# Antibody replacements against a bacterial YcfA family protein

The target is a YcfA family protein from bacteria: MSPRLPNITAKEAASAFAKAGFKLVGQRGSHARMKNAEGVQIVIPMHTGDIKRPLLKAAIKQAGLTETEFRKLL

The starting antibody Fv, with its heavy (H:) and light (L:) chains each numbered sequentially: VH: EVQLLESGGDLIQPGGSLRLSCAASGVTLEDYNMSWVRQAPGKGLEWVSIINIFDLETYADSVKGRFTISRDNSKNTLYLQMHSLRAEDTAVYYCARISGDLAMIVWGKGTTVTVSS VL: DIVMTQSPSFLSASVGDRVTITCRASQGIYNDLAWYQQKPGKAPKLLIQAASTLASGVPSRFSGSGSGTEFTLTISSLQPEDFATYYCQQYYLLPLTFGQGTKVEIK

Predicted complex (target, then binder):
Amino acid sequence: MSPRLPNITAKEAASAFAKAGFKLVGQRGSHARMKNAEGVQIVIPMHTGDIKRPLLKAAIKQAGLTETEFRKLL
Amino acid sequence: EVQLLESGGDLIQPGGSLRLSCAASGVTLEDYNMSWVRQAPGKGLEWVSIINIFDLETYADSVKGRFTISRDNSKNTLYLQMHSLRAEDTAVYYCARISGDLAMIVWGKGTTVTVSS
Amino acid sequence: DIVMTQSPSFLSASVGDRVTITCRASQGIYNDLAWYQQKPGKAPKLLIQAASTLASGVPSRFSGSGSGTEFTLTISSLQPEDFATYYCQQYYLLPLTFGQGTKVEIK
Repeated sequence: MSPRLPNITAKEAASAFAKAGFKLVGQRGSHARMKNAEGVQIVIPMHTGDIKRPLLKAAIKQAGLTETEFRKLL
Repeated sequence: EVQLLESGGDLIQPGGSLRLSCAASGVTLEDYNMSWVRQAPGKGLEWVSIINIFDLETYADSVKGRFTISRDNSKNTLYLQMHSLRAEDTAVYYCARISGDLAMIVWGKGTTVTVSS
Repeated sequence: DIVMTQSPSFLSASVGDRVTITCRASQGIYNDLAWYQQKPGKAPKLLIQAASTLASGVPSRFSGSGSGTEFTLTISSLQPEDFATYYCQQYYLLPLTFGQGTKVEIK
């Protein structure tokens, strides 16, 4: 069984994506757009508190990462 | 009442370093997106850098690698650390509180940096 | 980078005139556009965000319109205190970019 993805804050998730090479490219309301060098885009909610797990899993998949790869960036 | 007050501008030689400060009052800086914008004498406005509420940073290409935006939430202060200064960095530097959509909602009074031999 | 082009760069008008300043984006930016007013020796001041939403305390003679690539700031009846330089700014994509400015002189 794969290790479970921990509950993390939206800020912690954004930091992990930054370590994966994603950079802020836009922001509208409560959402930030981040893009990597390959042009892949993700959207991160800019709320305090934990990011909802389905949203986090979708963002990790959109970023082209496995959950195992993402956990190493926490 | 939200107020932003920049300081640290000076006359400096090319290649020098300066750190600009922006002290905030009437607001907790940690809760806001912040930006630096500069204006060369007689010229228009040029965006320099942004730091958002998640501490994600972005820089204009003209300053990337030379300038670093940061903040100290315990001092309620935004910083711009500048290295390898050039004559074209001569400007009035404004800090600004920006909206969630990145519009410049509140501007500071500005601090003047002059880079000259 | 999204290039913002203002026109005209300079205009002279009389008190009471209707003044129109145009801002064009090099690509679509939806309504992610702000207008600022700057008087000599002062910091810029927000007039309009979201292309058409007046900032708090801005006189109703100021209005904004447009979307996509073409935007307009209108001053319906120019007043002496409206002598300033006006800038548009897009905030759709980083890097944030400004128009080159429009200086308005009162005759």

All structures and binding effects described here come from computation, and none has been measured in a laboratory.

1. The first candidate makes the replacement L:N31T in CDR-L1, where the asparagine hydrogen-bonds to target R28. The change is predicted to be harmless, with no real gain, so the starting design remains the running best. Threonine makes no lasting contact with the target, and H:N52 stops packing against target L24. The lost hydrogen bond seems to be worth little, perhaps because R28 already has a charged partner in L:D32.

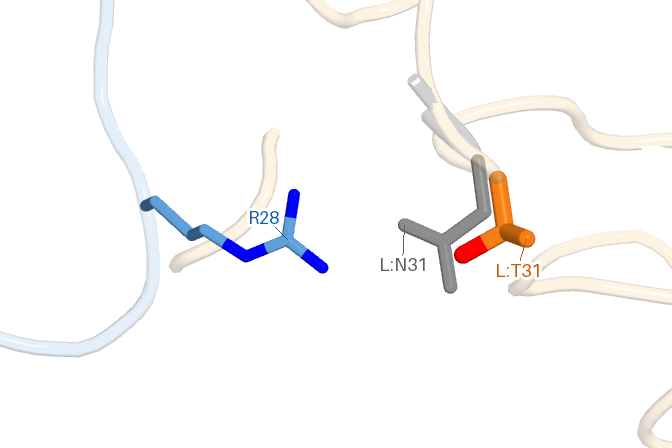
L:N31T beside target R28, with the old side chain in gray, the new one in orange and the target in blue. Each close-up shows one of several predicted models, with close polar atoms joined by dashes; the text counts only contacts that most of the models share.

2. Next comes H:F54L/L:Y92E. In CDR-H2, H:F54 lies against target helix residues A10, K11 and A14 and loop residue M46. In CDR-L3, H-bonding between L:Y92 and target R33 runs through the tyrosine's backbone. The pair is predicted to improve binding and becomes the running best. Leucine keeps the phenylalanine's partners and adds target I44, while glutamate keeps the backbone bond and forms salt bridges with target R28 and R33. Nearby, H:D55 now packs against target K11 and H:L56 against A14, although H:N52 and H:T58 lose their hold on target L24. A closer hydrophobic fit and an acid between two arginines are both plausible reasons, and this candidate cannot separate them.

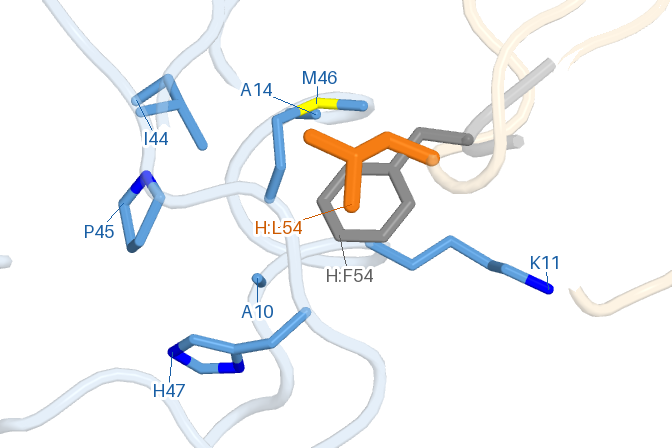
H:F54L among target A10, K11, A14, I44 and M46.

3. H:N33D turns an amide in CDR-H1 into an acid of nearly the same shape. The asparagine hydrogen-bonds to target Q27. A large loss is predicted, and the replacement is dropped. The modelled complex is too uncertain to read contacts from. One possibility is that a charge is costly here: aspartate is harder to strip of water than asparagine, and a neutral glutamine offers no opposite charge in return.

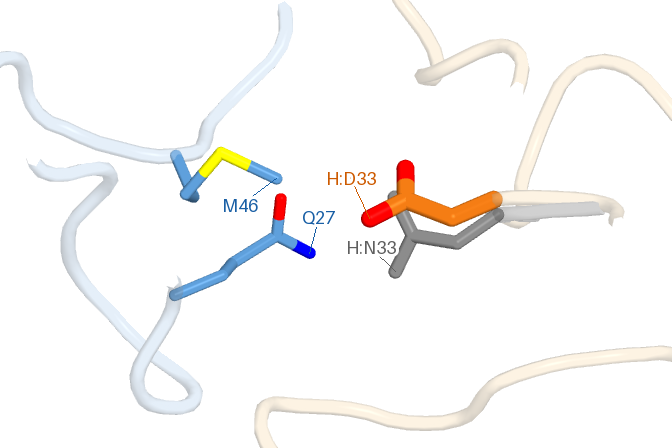
H:N33D laid onto the running best's pose, near target Q27 and M46.

4. This candidate combines H:N52Y/L:N31Q. H:N52, in CDR-H2, hydrogen-bonds to target Q27 and packs against M46, while L:N31 no longer has a regular target partner in the running best. The combination is expected to hurt badly and is set aside. No reliable binding arrangement emerges. A tyrosine ring may be too large for the space by Q27 and M46, and position L:31 has already tolerated one change, but neither replacement is tested alone.

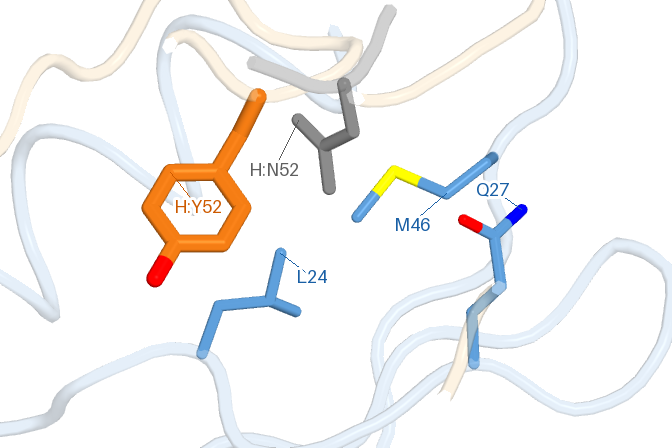
H:N52Y with target L24, Q27 and M46.

5. H:S99G/H:G100L alters neighbouring residues in CDR-H3. H:S99 only grazes target Q27, whereas the backbone of H:G100 hydrogen-bonds to Q27 and to the backbone of target G29. The result is a predicted loss, so the running best stands. The new glycine has no stable contact, and the leucine packs against target G29 and M46 without the former backbone bonds. The bond from H:N33 to Q27 and the packing of H:D101 on target R28 also disappear. Glycine at H:100 probably lets the loop approach closely, though the change at H:99 could also alter its shape.

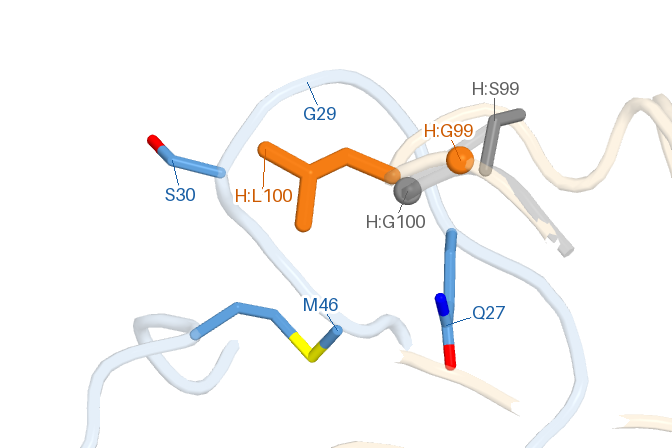
H:S99G/H:G100L near target Q27, G29, S30 and M46.

6. L:E92K/L:L94M changes CDR-L3. L:E92 holds the salt bridges to target R28 and R33, and L:L94 packs against target strand residues L24 and V25 while bonding backbone to backbone with V25. This candidate is predicted to impair binding and is not kept. Methionine reproduces the leucine's contacts, but lysine merely brushes target V25, G26 and R33. Placing a positive charge beside two arginines is the likelier cause, although a cost from methionine cannot be excluded.

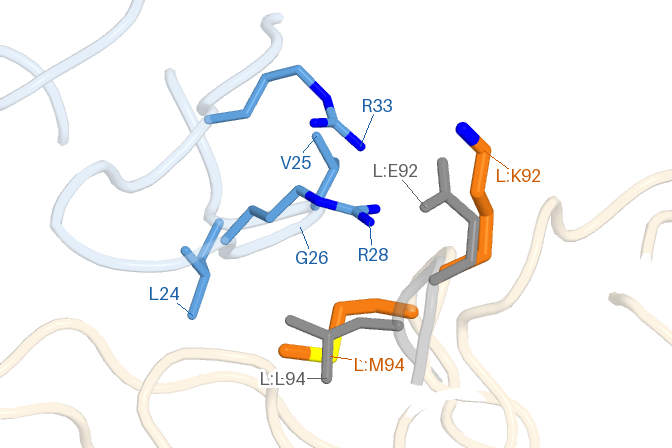
L:E92K/L:L94M alongside target L24, V25, G26, R28 and R33.

7. L:T53S removes a methyl group from a CDR-L2 residue that makes no persistent contact with the target. Predicted binding is essentially unchanged, and the running best stays. Serine is likewise out of contact. Elsewhere, H:G100 loses its bond to target G29 and H:D101 its packing on R28, which suggests that these particular contacts can come and go at little cost.

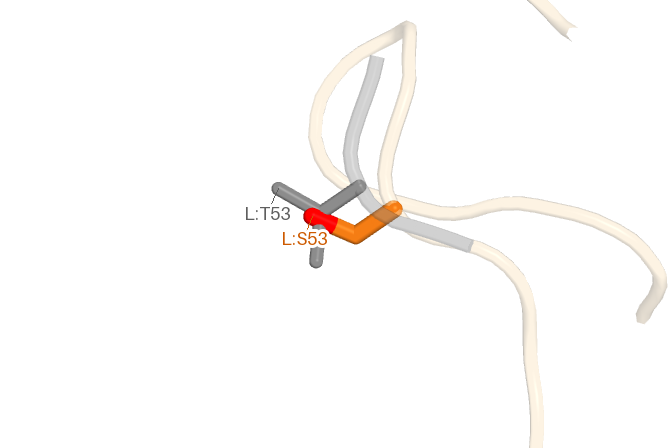
L:T53S, with no target residue close enough to be drawn.

8. H:T58L puts a larger, nonpolar side chain at the end of CDR-H2, where the threonine only skims target L24. The replacement is predicted to be very harmful and is discarded. The antibody no longer settles into a dependable position on the target. So faint an original contact does not explain the result; leucine may crowd its neighbours, or threonine may help support the loop.

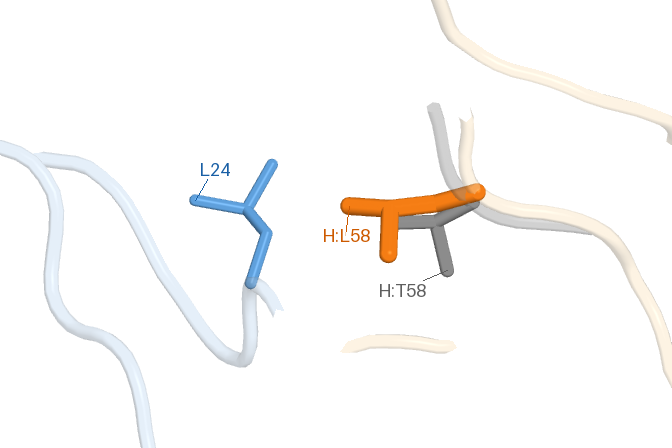
H:T58L laid onto the running best's pose, next to target L24.

9. H:I53L exchanges a CDR-H2 isoleucine that packs against target M46 for its isomer. The change is expected neither to help nor to hurt, and it is not carried forward. Leucine also packs against M46, while H:N52 regains target L24 and H:G100 loses its bond to G29. The position seems to accept either branching pattern in an aliphatic side chain of this size.

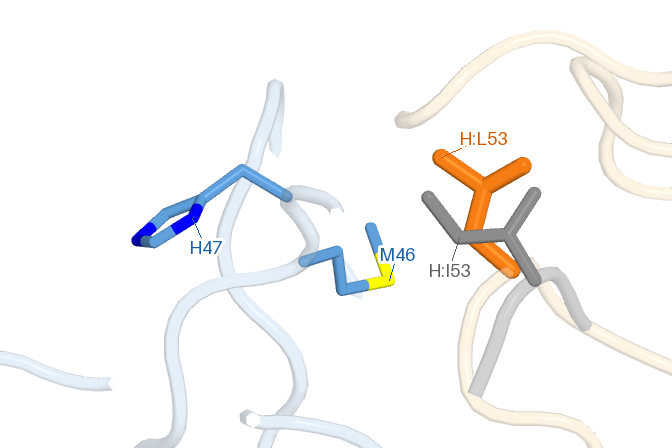
H:I53L beside target M46 and H47.

10. L:L94Y places an aromatic ring where leucine packs against target L24 and V25 and pairs with the V25 backbone. It is predicted to impair binding severely, leaving the running best in place. Tyrosine keeps those contacts and reaches target G26, and L:Y30 now touches R28. On the heavy chain, however, H:N52 loses its bond to target Q27, H:G100 its bond to G29, and H:D101 its packing on R28. The ring may shift the whole antibody. Since the CDR-H3 losses were tolerated in candidate 7, the bond to Q27 or the bulk itself is the more likely issue.

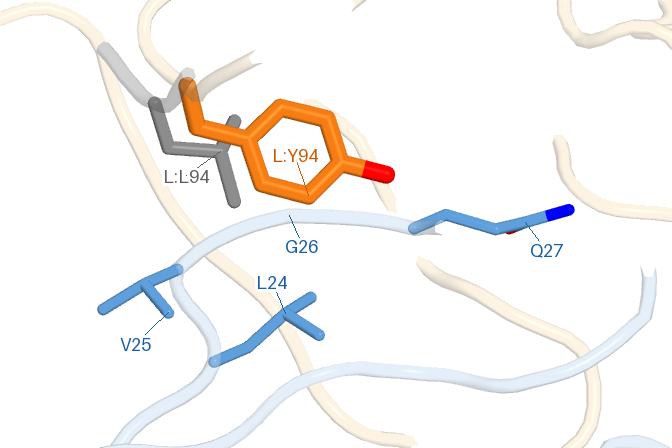
L:L94Y against target L24, V25, G26 and Q27.

11. H:L102T/L:E92Q involves both chains. H:L102, in CDR-H3, packs against target Q27, and L:E92 pairs with target R28 and R33. The prediction is a large loss, and neither replacement is retained. Threonine still touches Q27, and glutamine keeps the backbone bond to R33, but the salt bridges are gone. So are the bonds from H:N33 and H:G100 to Q27 and from H:G100 to G29. Losing the acid may contribute, yet the candidate with lysine there fared less badly, which hints that shrinking H:L102 also unsettles the surroundings of Q27.

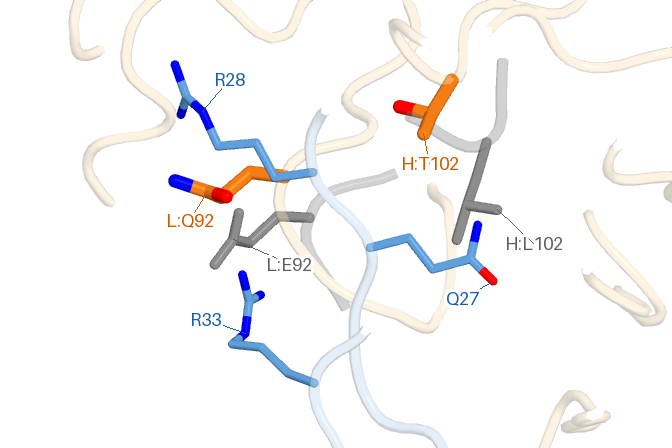
H:L102T/L:E92Q with target Q27, R28 and R33.

12. In H:L56R/L:N31I, the CDR-H2 leucine being replaced rests on target A14, L24 and M34, while L:N31 has no consistent contact. Together the replacements are expected to hurt greatly, and they are dropped. The complex cannot be placed with confidence. A long, charged arginine would suit that nonpolar patch poorly, although the isoleucine's share of the effect is unknown.

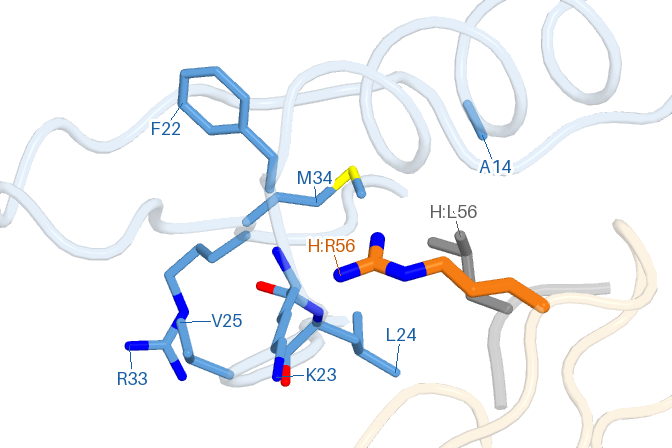
H:L56R laid onto the running best's pose, near target A14, L24 and M34.

13. H:L56G, made alone, removes the side chain that covers target A14, L24 and M34. This is predicted to be very harmful, so leucine stays. Again there is no trustworthy model of the complex. Glycine would leave the patch unfilled and make the loop more flexible. Taken with candidate 12, this suggests that H:L56 is a hydrophobic anchor spanning the target's helix and strands.

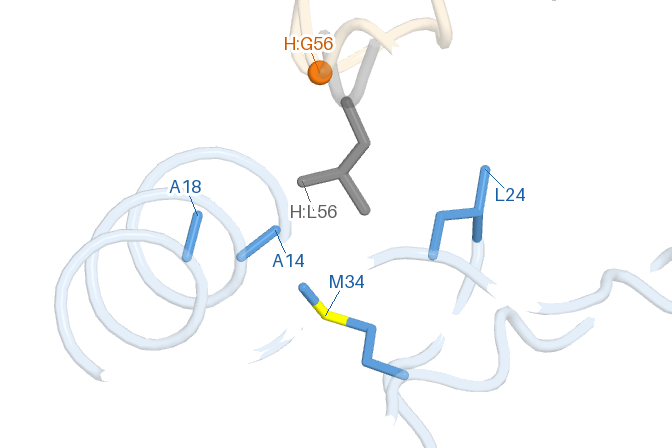
H:L56G laid onto the running best's pose, with target A14, A18, L24 and M34.

14. H:Y32N replaces a CDR-H1 tyrosine that has no sustained contact with the target. It brings a predicted gain and joins H:F54L/L:Y92E in the new running best. Asparagine makes no lasting contact either, and the rest of the interface is unchanged, so the contacts do not explain the gain. An indirect effect on the loop that carries H:N33 is possible.

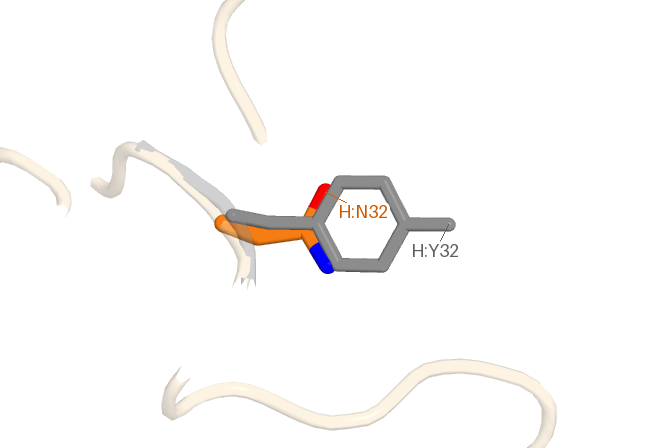
H:Y32N, with no target residue near enough to be shown.

15. H:N33D/L:L93V is built on this updated design. H:N33 hydrogen-bonds to target Q27, and L:L93, in CDR-L3, lightly touches target V25 and R33. The pair is predicted to impair binding sharply and is not adopted. Aspartate still bonds to Q27 and valine makes the same faint contacts, so the contacts give no explanation. The new charge could be costly, and valine, which branches close to the backbone, could strain the loop between L:E92 and L:L94.

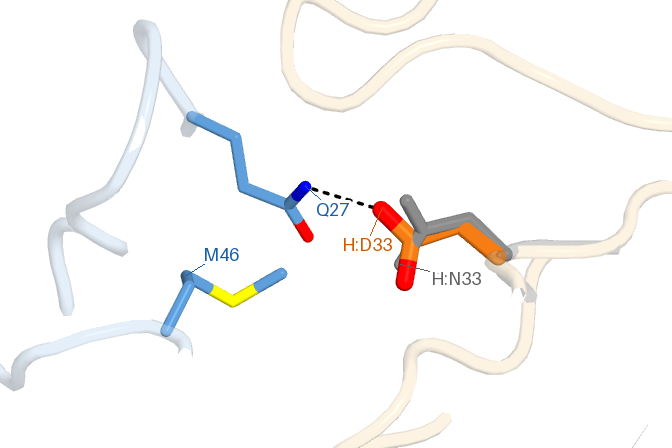
H:N33D beside target Q27 and M46.

16. H:N33D is now made alone in the design carrying H:Y32N, again replacing the amide that bonds to target Q27. It is expected to hurt, though less than in candidate 15, and the running best is unchanged. The hydrogen bond survives, which fits the idea that the charge itself is unfavourable. The comparison also suggests that L:L93V added to the previous candidate's loss.

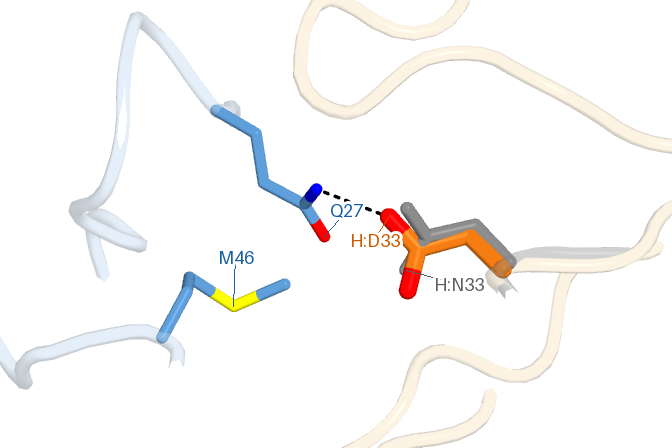
H:N33D in the H:Y32N background, with target Q27 and M46.

The best design overall is candidate 14, which carries H:Y32N/H:F54L/L:Y92E. It has a confidently modelled interface and a large predicted gain over the start.

Its sequence is: VH: EVQLLESGGDLIQPGGSLRLSCAASGVTLEDNNMSWVRQAPGKGLEWVSIINILDLETYADSVKGRFTISRDNSKNTLYLQMHSLRAEDTAVYYCARISGDLAMIVWGKGTTVTVSS VL: DIVMTQSPSFLSASVGDRVTITCRASQGIYNDLAWYQQKPGKAPKLLIQAASTLASGVPSRFSGSGSGTEFTLTISSLQPEDFATYYCQQYELLPLTFGQGTKVEIK

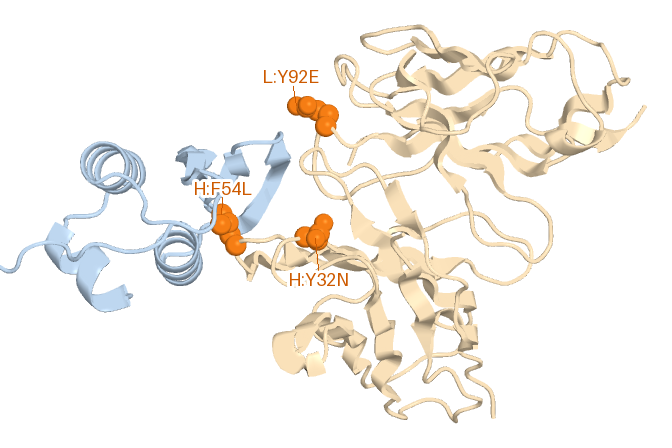
The whole final complex, with the target in pale blue, the antibody in pale orange and the side chains that differ from the start as orange spheres.

The predictions favor a binder that covers the target's nonpolar surface with medium-sized aliphatic side chains. That means leucine at H:56 on target A14, L24 and M34, isoleucine or leucine at H:53 on M46, and leucine at L:94 on L24 and V25, with its backbone paired to V25. Leucine at H:54, reaching target I44, belongs to the favored design too, though it was tested only together with L:Y92E. Around target Q27, the favored residues are neutral asparagines at H:33 and H:52, glycine at H:100 and leucine at H:102. Acids belong opposite the target's positive charges: H:D55 at K11, L:D32 at R28, and L:E92 between R28 and R33.

The clearest things to avoid, by these predictions, are an acid at H:33, loss of the H:56 side chain, tyrosine at L:94 and leucine at H:58. Paired replacements also argue, less directly, against bulk at H:52 or H:100, threonine at H:102, a positive charge at H:56 or L:92, and valine at L:93. Positions with little or no target contact still deserve attention, since the predictions prefer threonine at H:58 and asparagine at H:32.